The target is a type II toxin-antitoxin system RelE/ParE family toxin from Bacteroidota.

Target sequence: MATRKVVWSPRASKELKAILEFYILRNGNKRYSKKVLNSVEKLMTTIASNNHIGRPTSNDRTRVVTHDVFLIFYEISEDEINILSFWDNRQNPDNSITKVDP

Starting minibinder sequence: NEEKLMILEAMLIQAEELAANPENKKKVKERIKNSAKHLESWLKDVPKKYQKELRKLIKKMKKGDKDALKAVKEAVEVYKKMQ

The two are predicted to dock like this:
């Protein structure tokens, strides 16, 4: 049984946080963002035990799993699942994954 | 361009997974329209020789009819050529 540890990159962590905060502000409460966070946590558990559940991309190392409106990009290393980016298809292009992250 | 190709591929996967259930037709249309907005925002960074083709595909994606998903697939192929 080879369950890999899930490690979030600084970029992915910042992106998820920004997404959750966006919906808290828009909705005026935490309800949806809590639901999203809970579902993401369950998804991480699934990826940790079923490492190839996502689909391959043109990059040999990067896989993507879709989750509602969200896209989660990850790679599999020897001992880890590395969460590289967390992206929201609904948000404006100005909040896109292509922006330079400090 | 490699990162944008990965994002575009992911948007195609998302749309295809939703489209597998006909009840999601409205959601598929919305996802593809959003994808078109993202692709449109990237046009200024695309080499000129590909921009005309991508503008045609973006128009089909925004229309959201039966050809919209195919247009996303074609946009992925254009980005692969750019590599």
């Amino acid at each position: 049984m080879a369950t890999r540890k899930v490690v979030w990159s600084p970029r992915a962590s910042k992106e998820l946080k920004a997404i959750l905060e966006f919906y808290i502000l828009r909705n005026g409460n935490k309800r949806y963002s809590k639901k999203v966070l809970n579902s993401v946590e369950k998804l991480m558990t699934t990826i940790a035990s079923n490492n190839h559940i996502g689909r391959p991309t043109s990059n040999d190392r990067t896989r993507v799993v879709t989750h509602d409106v969200f896209l989660i990009f990850y790679e599999i290393s020897e001992d880890e699942i590395n969460i590289l980016s967390f992206w929201d298809n609904r948000q404006n292009p100005d909040n896109s994954i292509t922006k330079v992250d400090p | 361009n490699e990162e944008k190709l990965m994002i575009l591929e992911a948007m195609l996967i998302q749309a295809e997974e939703l489209a597998a259930n006909p009840e999601n037709k409205k959601k598929v249309k919305e996802r593809i329209k959003n994808s078109a907005k993202h692709l449109e925002s990237w046009l200024k960074d695309v080499p000129k020789k590909y921009q005309k083709e991508l503008r045609k595909l973006i128009k089909k994606m925004k229309k959201g009819d039966k050809d919209a998903l195919k247009a996303v697939k074609e946009a992925v192929e254009v980005y692969k050529k750019m590599q």

All structures and outcomes here come from comparing computed models of the complex, not from measurement.

## Trial 1

What do L5->F and Q14->H do in the binder's first helix? Predicted binding is reduced. F5 rests more fully against target S58, while H14 keeps glutamine's contacts and adds target V69. Binder S35, however, loses its hydrogen bond to target N89, which may outweigh the extra packing.

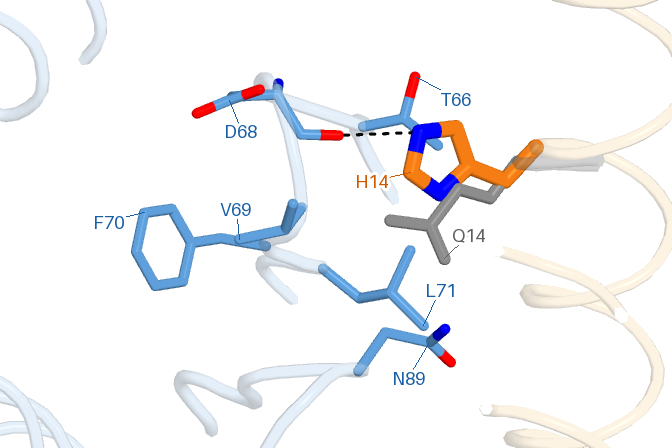
Q14->H near target T66, D68 and L71, with the old side chain gray, the new one orange and target residues blue. Only one of the repeated predictions is pictured each time, with dashes for its possible hydrogen bonds; a bond that most other predictions lack is treated as absent in the text.

## Trial 2

How does the starting design take N34->L and H38->I in its second helix? The modelled interface deteriorates. L34 lies against target R90 and I38 still meets target W87, but binder positions 34, 35 and 38 all lose hydrogen bonds to target N89. A new one from binder Q14 apparently cannot compensate.

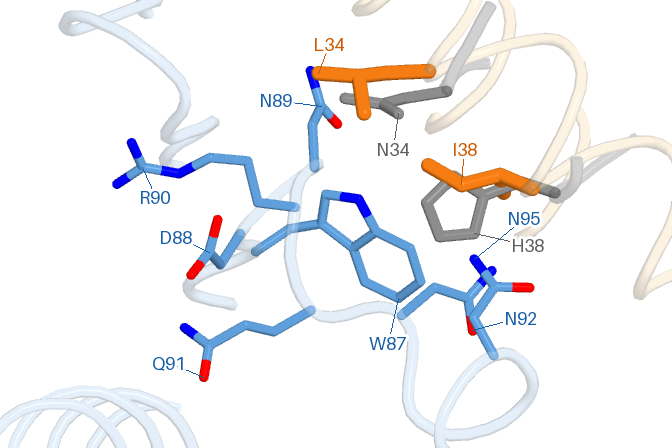
N34->L and H38->I beside target W87, N89 and R90.

## Trial 3

What if two first-helix methionines change, with M6->R and M11->L? The pair is predicted to impair binding. R6 keeps target T57 and T62 but loses N59, while L11 adds target L71 and N89 to W87. Neighbouring binder residues lose packing, so the charged and branched replacements may seat the helix less well.

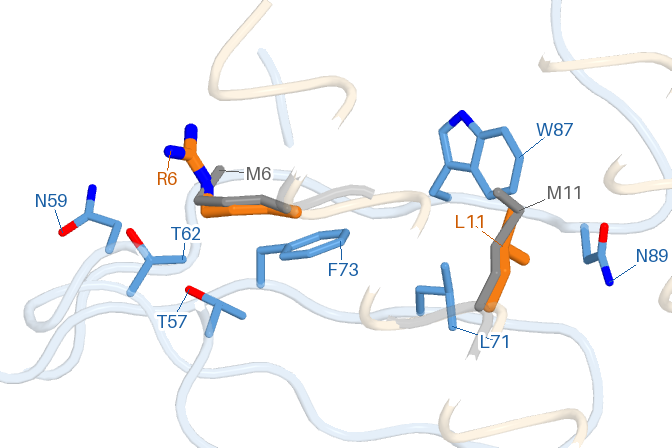
M6->R and M11->L among target T57, T62, L71 and W87.

## Trial 4

What follows from Q14->N in the first helix and R31->V in the second? This variant is expected to be a stronger binder and becomes the best design so far. The shorter N14 still packs against target T66 and L71 and bonds to the D68 backbone. V31 makes a backbone hydrogen bond to target N89, and binder K27 takes over arginine's salt bridge to target D68. Either mutation could be responsible.

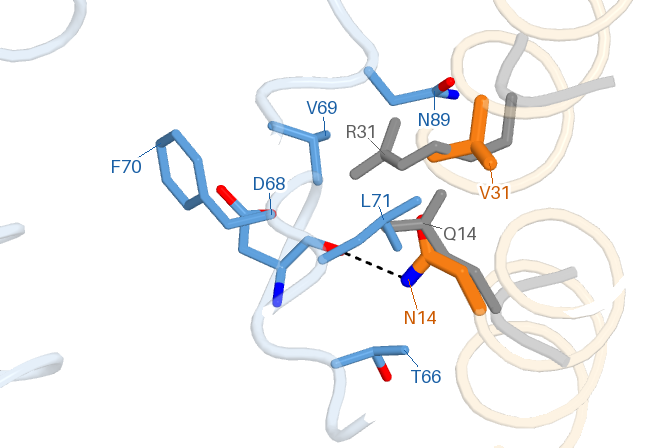
Q14->N and R31->V near target T66, D68 and N89.

## Trial 5

With N14 and V31 carried forward, how do M11->Q and A36->G fare? They are strongly disfavored by the calculation, which finds no reliable binding arrangement. Binder M11 had lain against target W87, a ring that probably suits polar glutamine less well. Binder A36 had no lasting target contact, but glycine there could loosen the second helix.

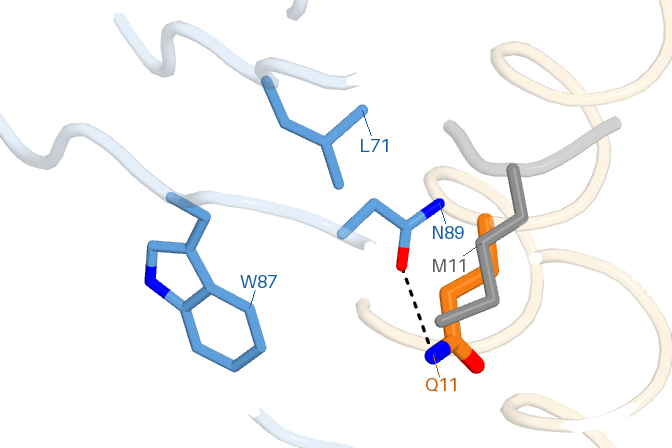
M11->Q beside target L71, W87 and N89.

## Trial 6

What about A10->K and E30->S, one on each helix? Predicted binding is sharply reduced, and the binder's placement becomes uncertain. Binder A10 had fitted against target V64 and F73, a nonpolar patch where a long, charged lysine plausibly has no room. Serine also cannot keep the salt bridge from binder E30 to target R90.

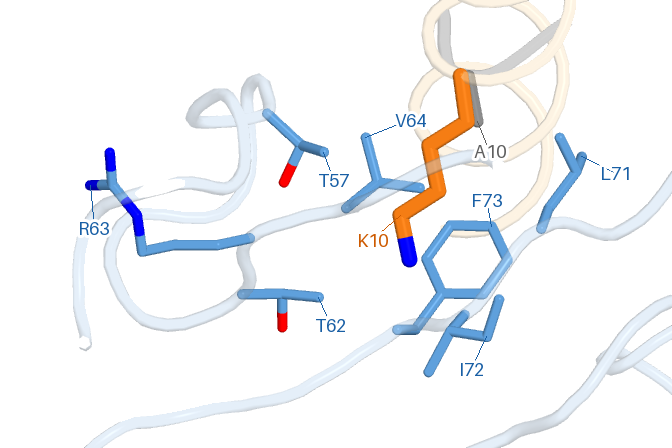
A10->K, laid onto the earlier design's pose, near target V64, L71 and F73.

## Trial 7

How does the second helix respond to E30->W and S35->D? The modelled interface deteriorates badly, leaving no trustworthy pose. Tryptophan removes the charge that paired with target R90, and aspartate puts a charge where serine's small hydroxyl bonded to target N89. Both could contribute.

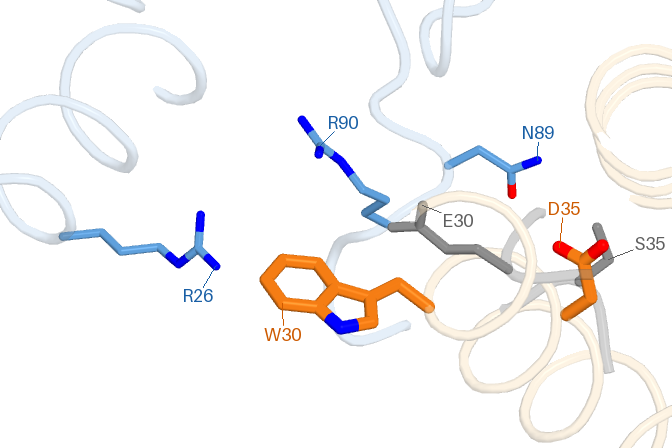
E30->W and S35->D with target R26, N89 and R90.

## Trial 8

Where do I13->Q on the first helix and N34->Y on the second lead? The result is expected to be a much weaker binder. Q13 still meets target R55, and the bulky Y34 leaves target N89 to spread across R90, Q91 and N92. Binder E9 loses packing with target S58, but these shifts hardly explain so large a drop.

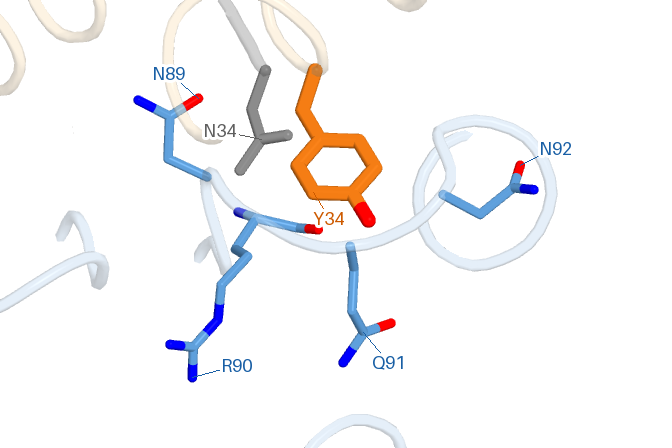
N34->Y alongside target N89, R90, Q91 and N92.

## Trial 9

What happens when V31->R restores the second helix's arginine, together with S35->T? Predicted binding is greatly reduced. R31 regains its salt bridge to target D68 as binder K27 loses its own. T35 only grazes target N89, without serine's hydrogen bond, suggesting that even an extra methyl group fits poorly here.

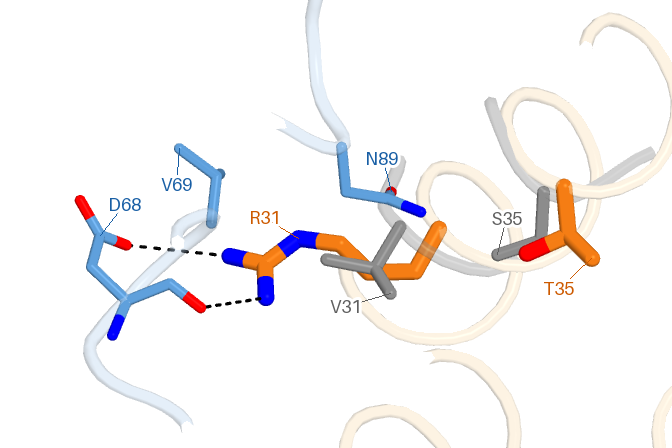
V31->R and S35->T near target D68, V69 and N89.

## Trial 10

On the same helix, what is the effect of K27->D and S41->M? They are disfavored by the calculation. The charge reversal trades a salt bridge with target D68 for one with target R90, and leaves D27 close to the negative D68. M41 touches target P93, as serine did. Binder E9 also loses its hydrogen bonds to target S58, possibly part of the cost.

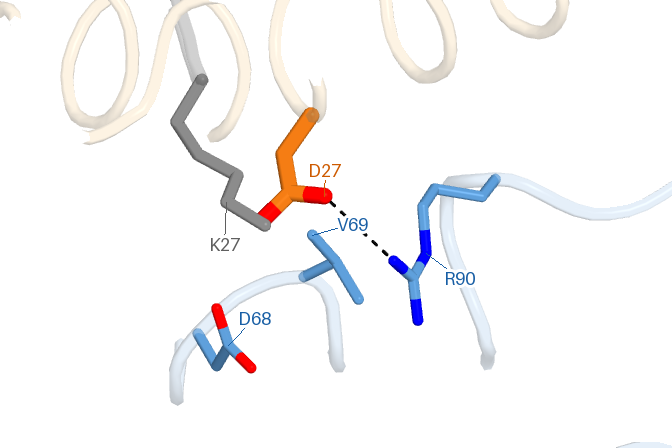
K27->D with target D68, V69 and R90.

## Trial 11

How do E17->H in the first helix and S35->A in the second compare with the best design so far? They are predicted to impair binding severely. H17 scarcely reaches target T66, to which glutamate was hydrogen-bonded, and A35 has no hydroxyl to offer target N89. Losing these polar links is the likely cause.

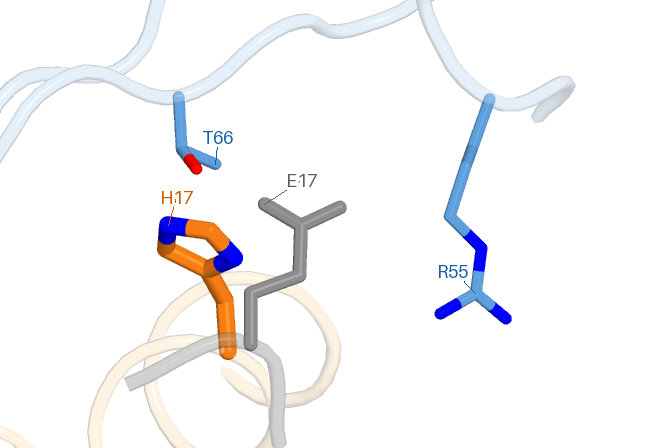
E17->H beside target R55 and T66.

## Trial 12

What comes of A10->G and H38->M, again one per helix? Predicted binding is improved, and both mutations are carried forward. G10 only brushes target V64, L71 and F73. M38 gives up histidine's hydrogen bonds to the target backbone but stays against W87 and P93, rings that may suit a flexible nonpolar chain. Binder M11 and K27 gain packing with target N89 and V69 respectively, perhaps because glycine lets the helices settle differently.

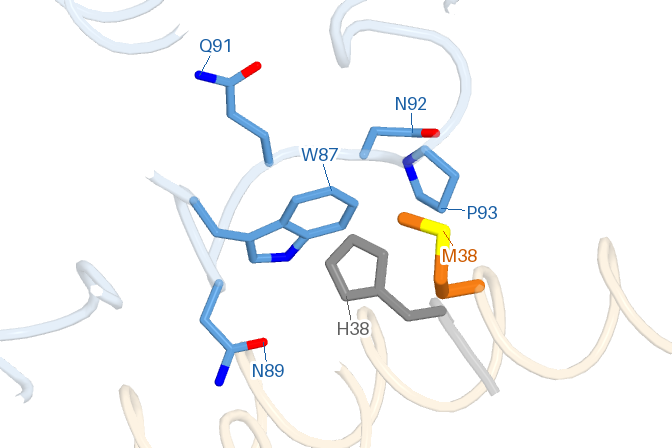
H38->M among target W87, N89, Q91 and P93.

## Trial 13

How does this updated design handle the charge changes N14->E and E30->K? Its modelled interface deteriorates markedly. E14 keeps a hydrogen bond to target N89 but loses the one to the backbone of target D68, whose negative side chain may repel it. K30 drops contact with the likewise positive target R90, and binder K27 loses its salt bridge.

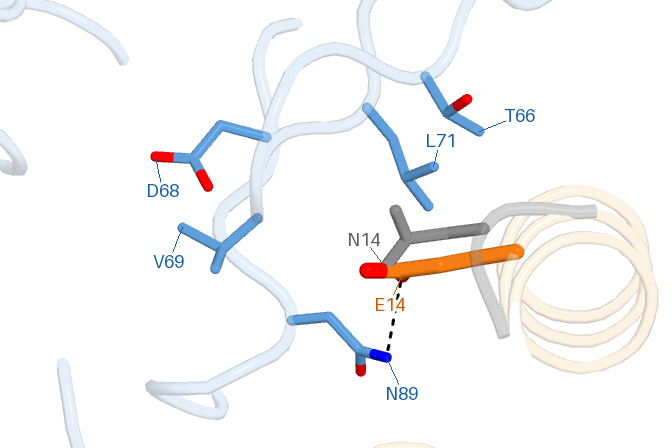
N14->E near target T66, D68, L71 and N89.

## Trial 14

Do K4->M and L18->E in the first helix matter? Yes, this is expected to be a far weaker binder. Position 4 has no consistent target contact before or after. E18 brings a negative charge near target D68, which may disturb that loop's fit: binder N14 loses both its packing with target V69 and its bond to target N89.

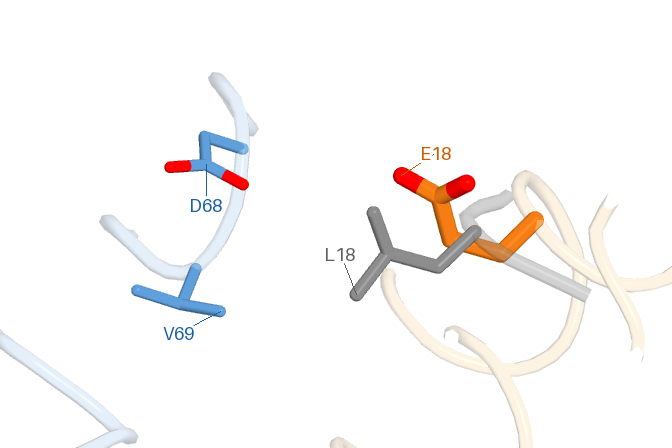
L18->E beside target D68 and V69.

## Trial 15

What of the conservative first-helix pair M11->L and N14->Q? Predicted binding is reduced. L11 gains target L71 but loses W87, while the longer Q14 bonds to the target backbone at D68 and V69 and no longer to N89. Methionine and asparagine may simply have the more suitable reach.

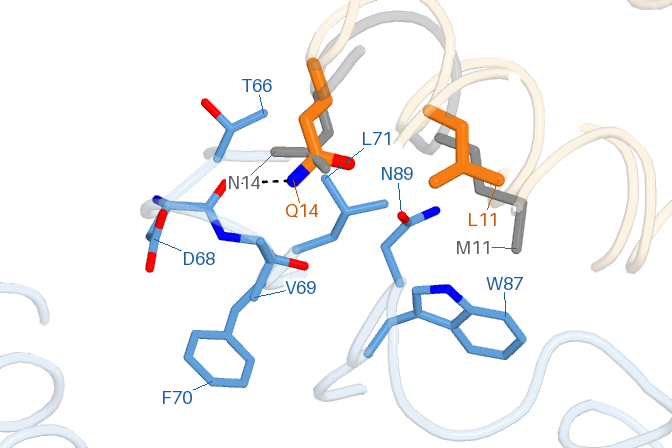
M11->L and N14->Q among target D68, V69, W87 and N89.

## Trial 16

What does shortening two first-helix side chains, I13->V and E17->N, bring? The modelled interface improves, making this the best design so far. V13 keeps target R55 and adds V64, and N17 preserves the hydrogen bond to target T66. Binder N14 and M38 gain packing with target N89 and N92 respectively, which suggests a closer fit, though neither mutation is tested alone.

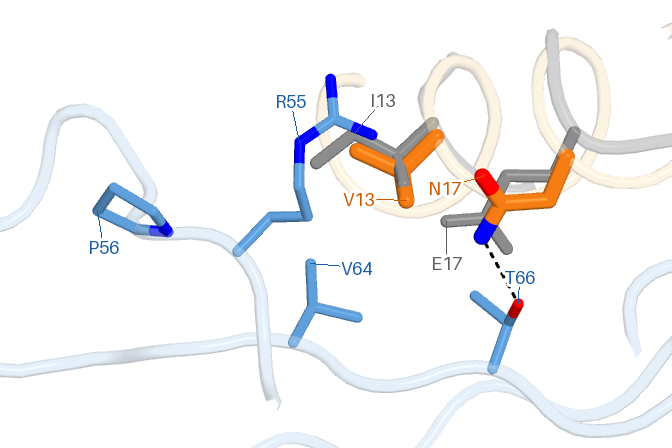
I13->V and E17->N near target R55, V64 and T66.

## Trial 17

With V13 and N17 in place, what do G10->L and N34->Q do? They are heavily disfavored by the calculation, which cannot place the binder with confidence. Leucine probably crowds the surface around target V64, L71 and F73 that glycine only skimmed. Glutamine may also overshoot asparagine's hydrogen bond to the backbone of target R90.

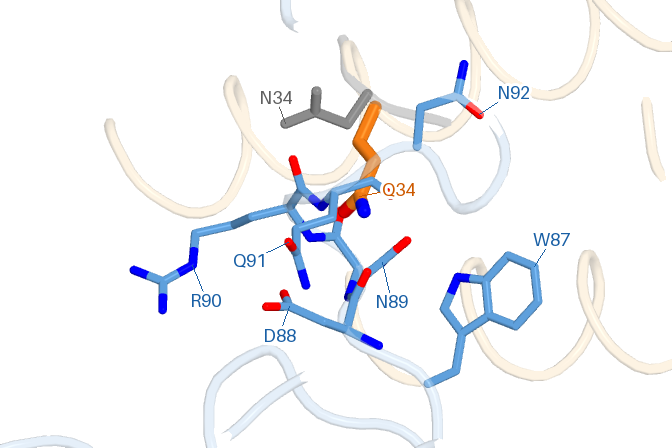
N34->Q, laid onto the earlier design's pose, near target N89, R90 and Q91.

## What the target wants

The best design overall comes from trial 16 and carries A10->G, I13->V, Q14->N, E17->N, R31->V and H38->M. Its interface is confidently modelled, and it is expected to be a much stronger binder than the start.

Final sequence: NEEKLMILEGMLVNAENLAANPENKKKVKEVIKNSAKMLESWLKDVPKKYQKELRKLIKKMKKGDKDALKAVKEAVEVYKKMQ

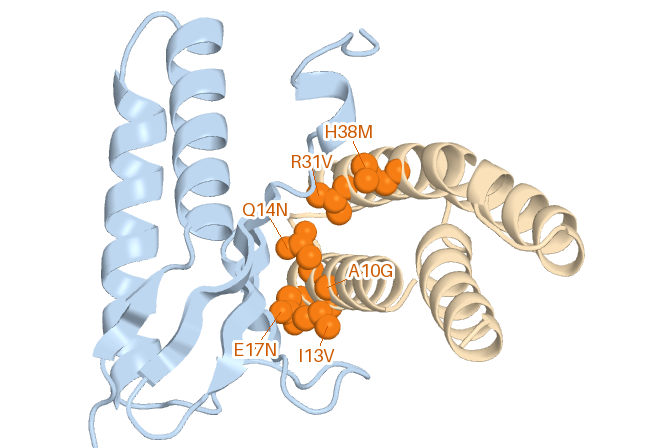
The final complex, with the target pale blue, the binder pale orange and side chains that differ from the start as orange spheres.

Since mutations came in pairs, preferences at single positions are inferences. On the binder's first helix, the predictions favor compact residues: glycine at 10 facing target V64 and F73, valine at 13 against target R55 and V64, and asparagines at 14 and 17 to bond with target N89, T66 and the D68 backbone. Binder E3 and E16 pair with target R11 and R55, while binder M6 covers target F73 and binder E9 bonds to target S58.

Around target W87, the predictions favor nonpolar binder residues: I7 and the flexible M11 and M38. On the second helix they favor lysine at 27 for target D68, valine at 31 against target V69, asparagine at 34 for the backbone of target R90, and serine at 35 for target N89. They disfavor bulk at binder position 10, negative charge near target D68, and every replacement tried for binder M11, N34 and S35.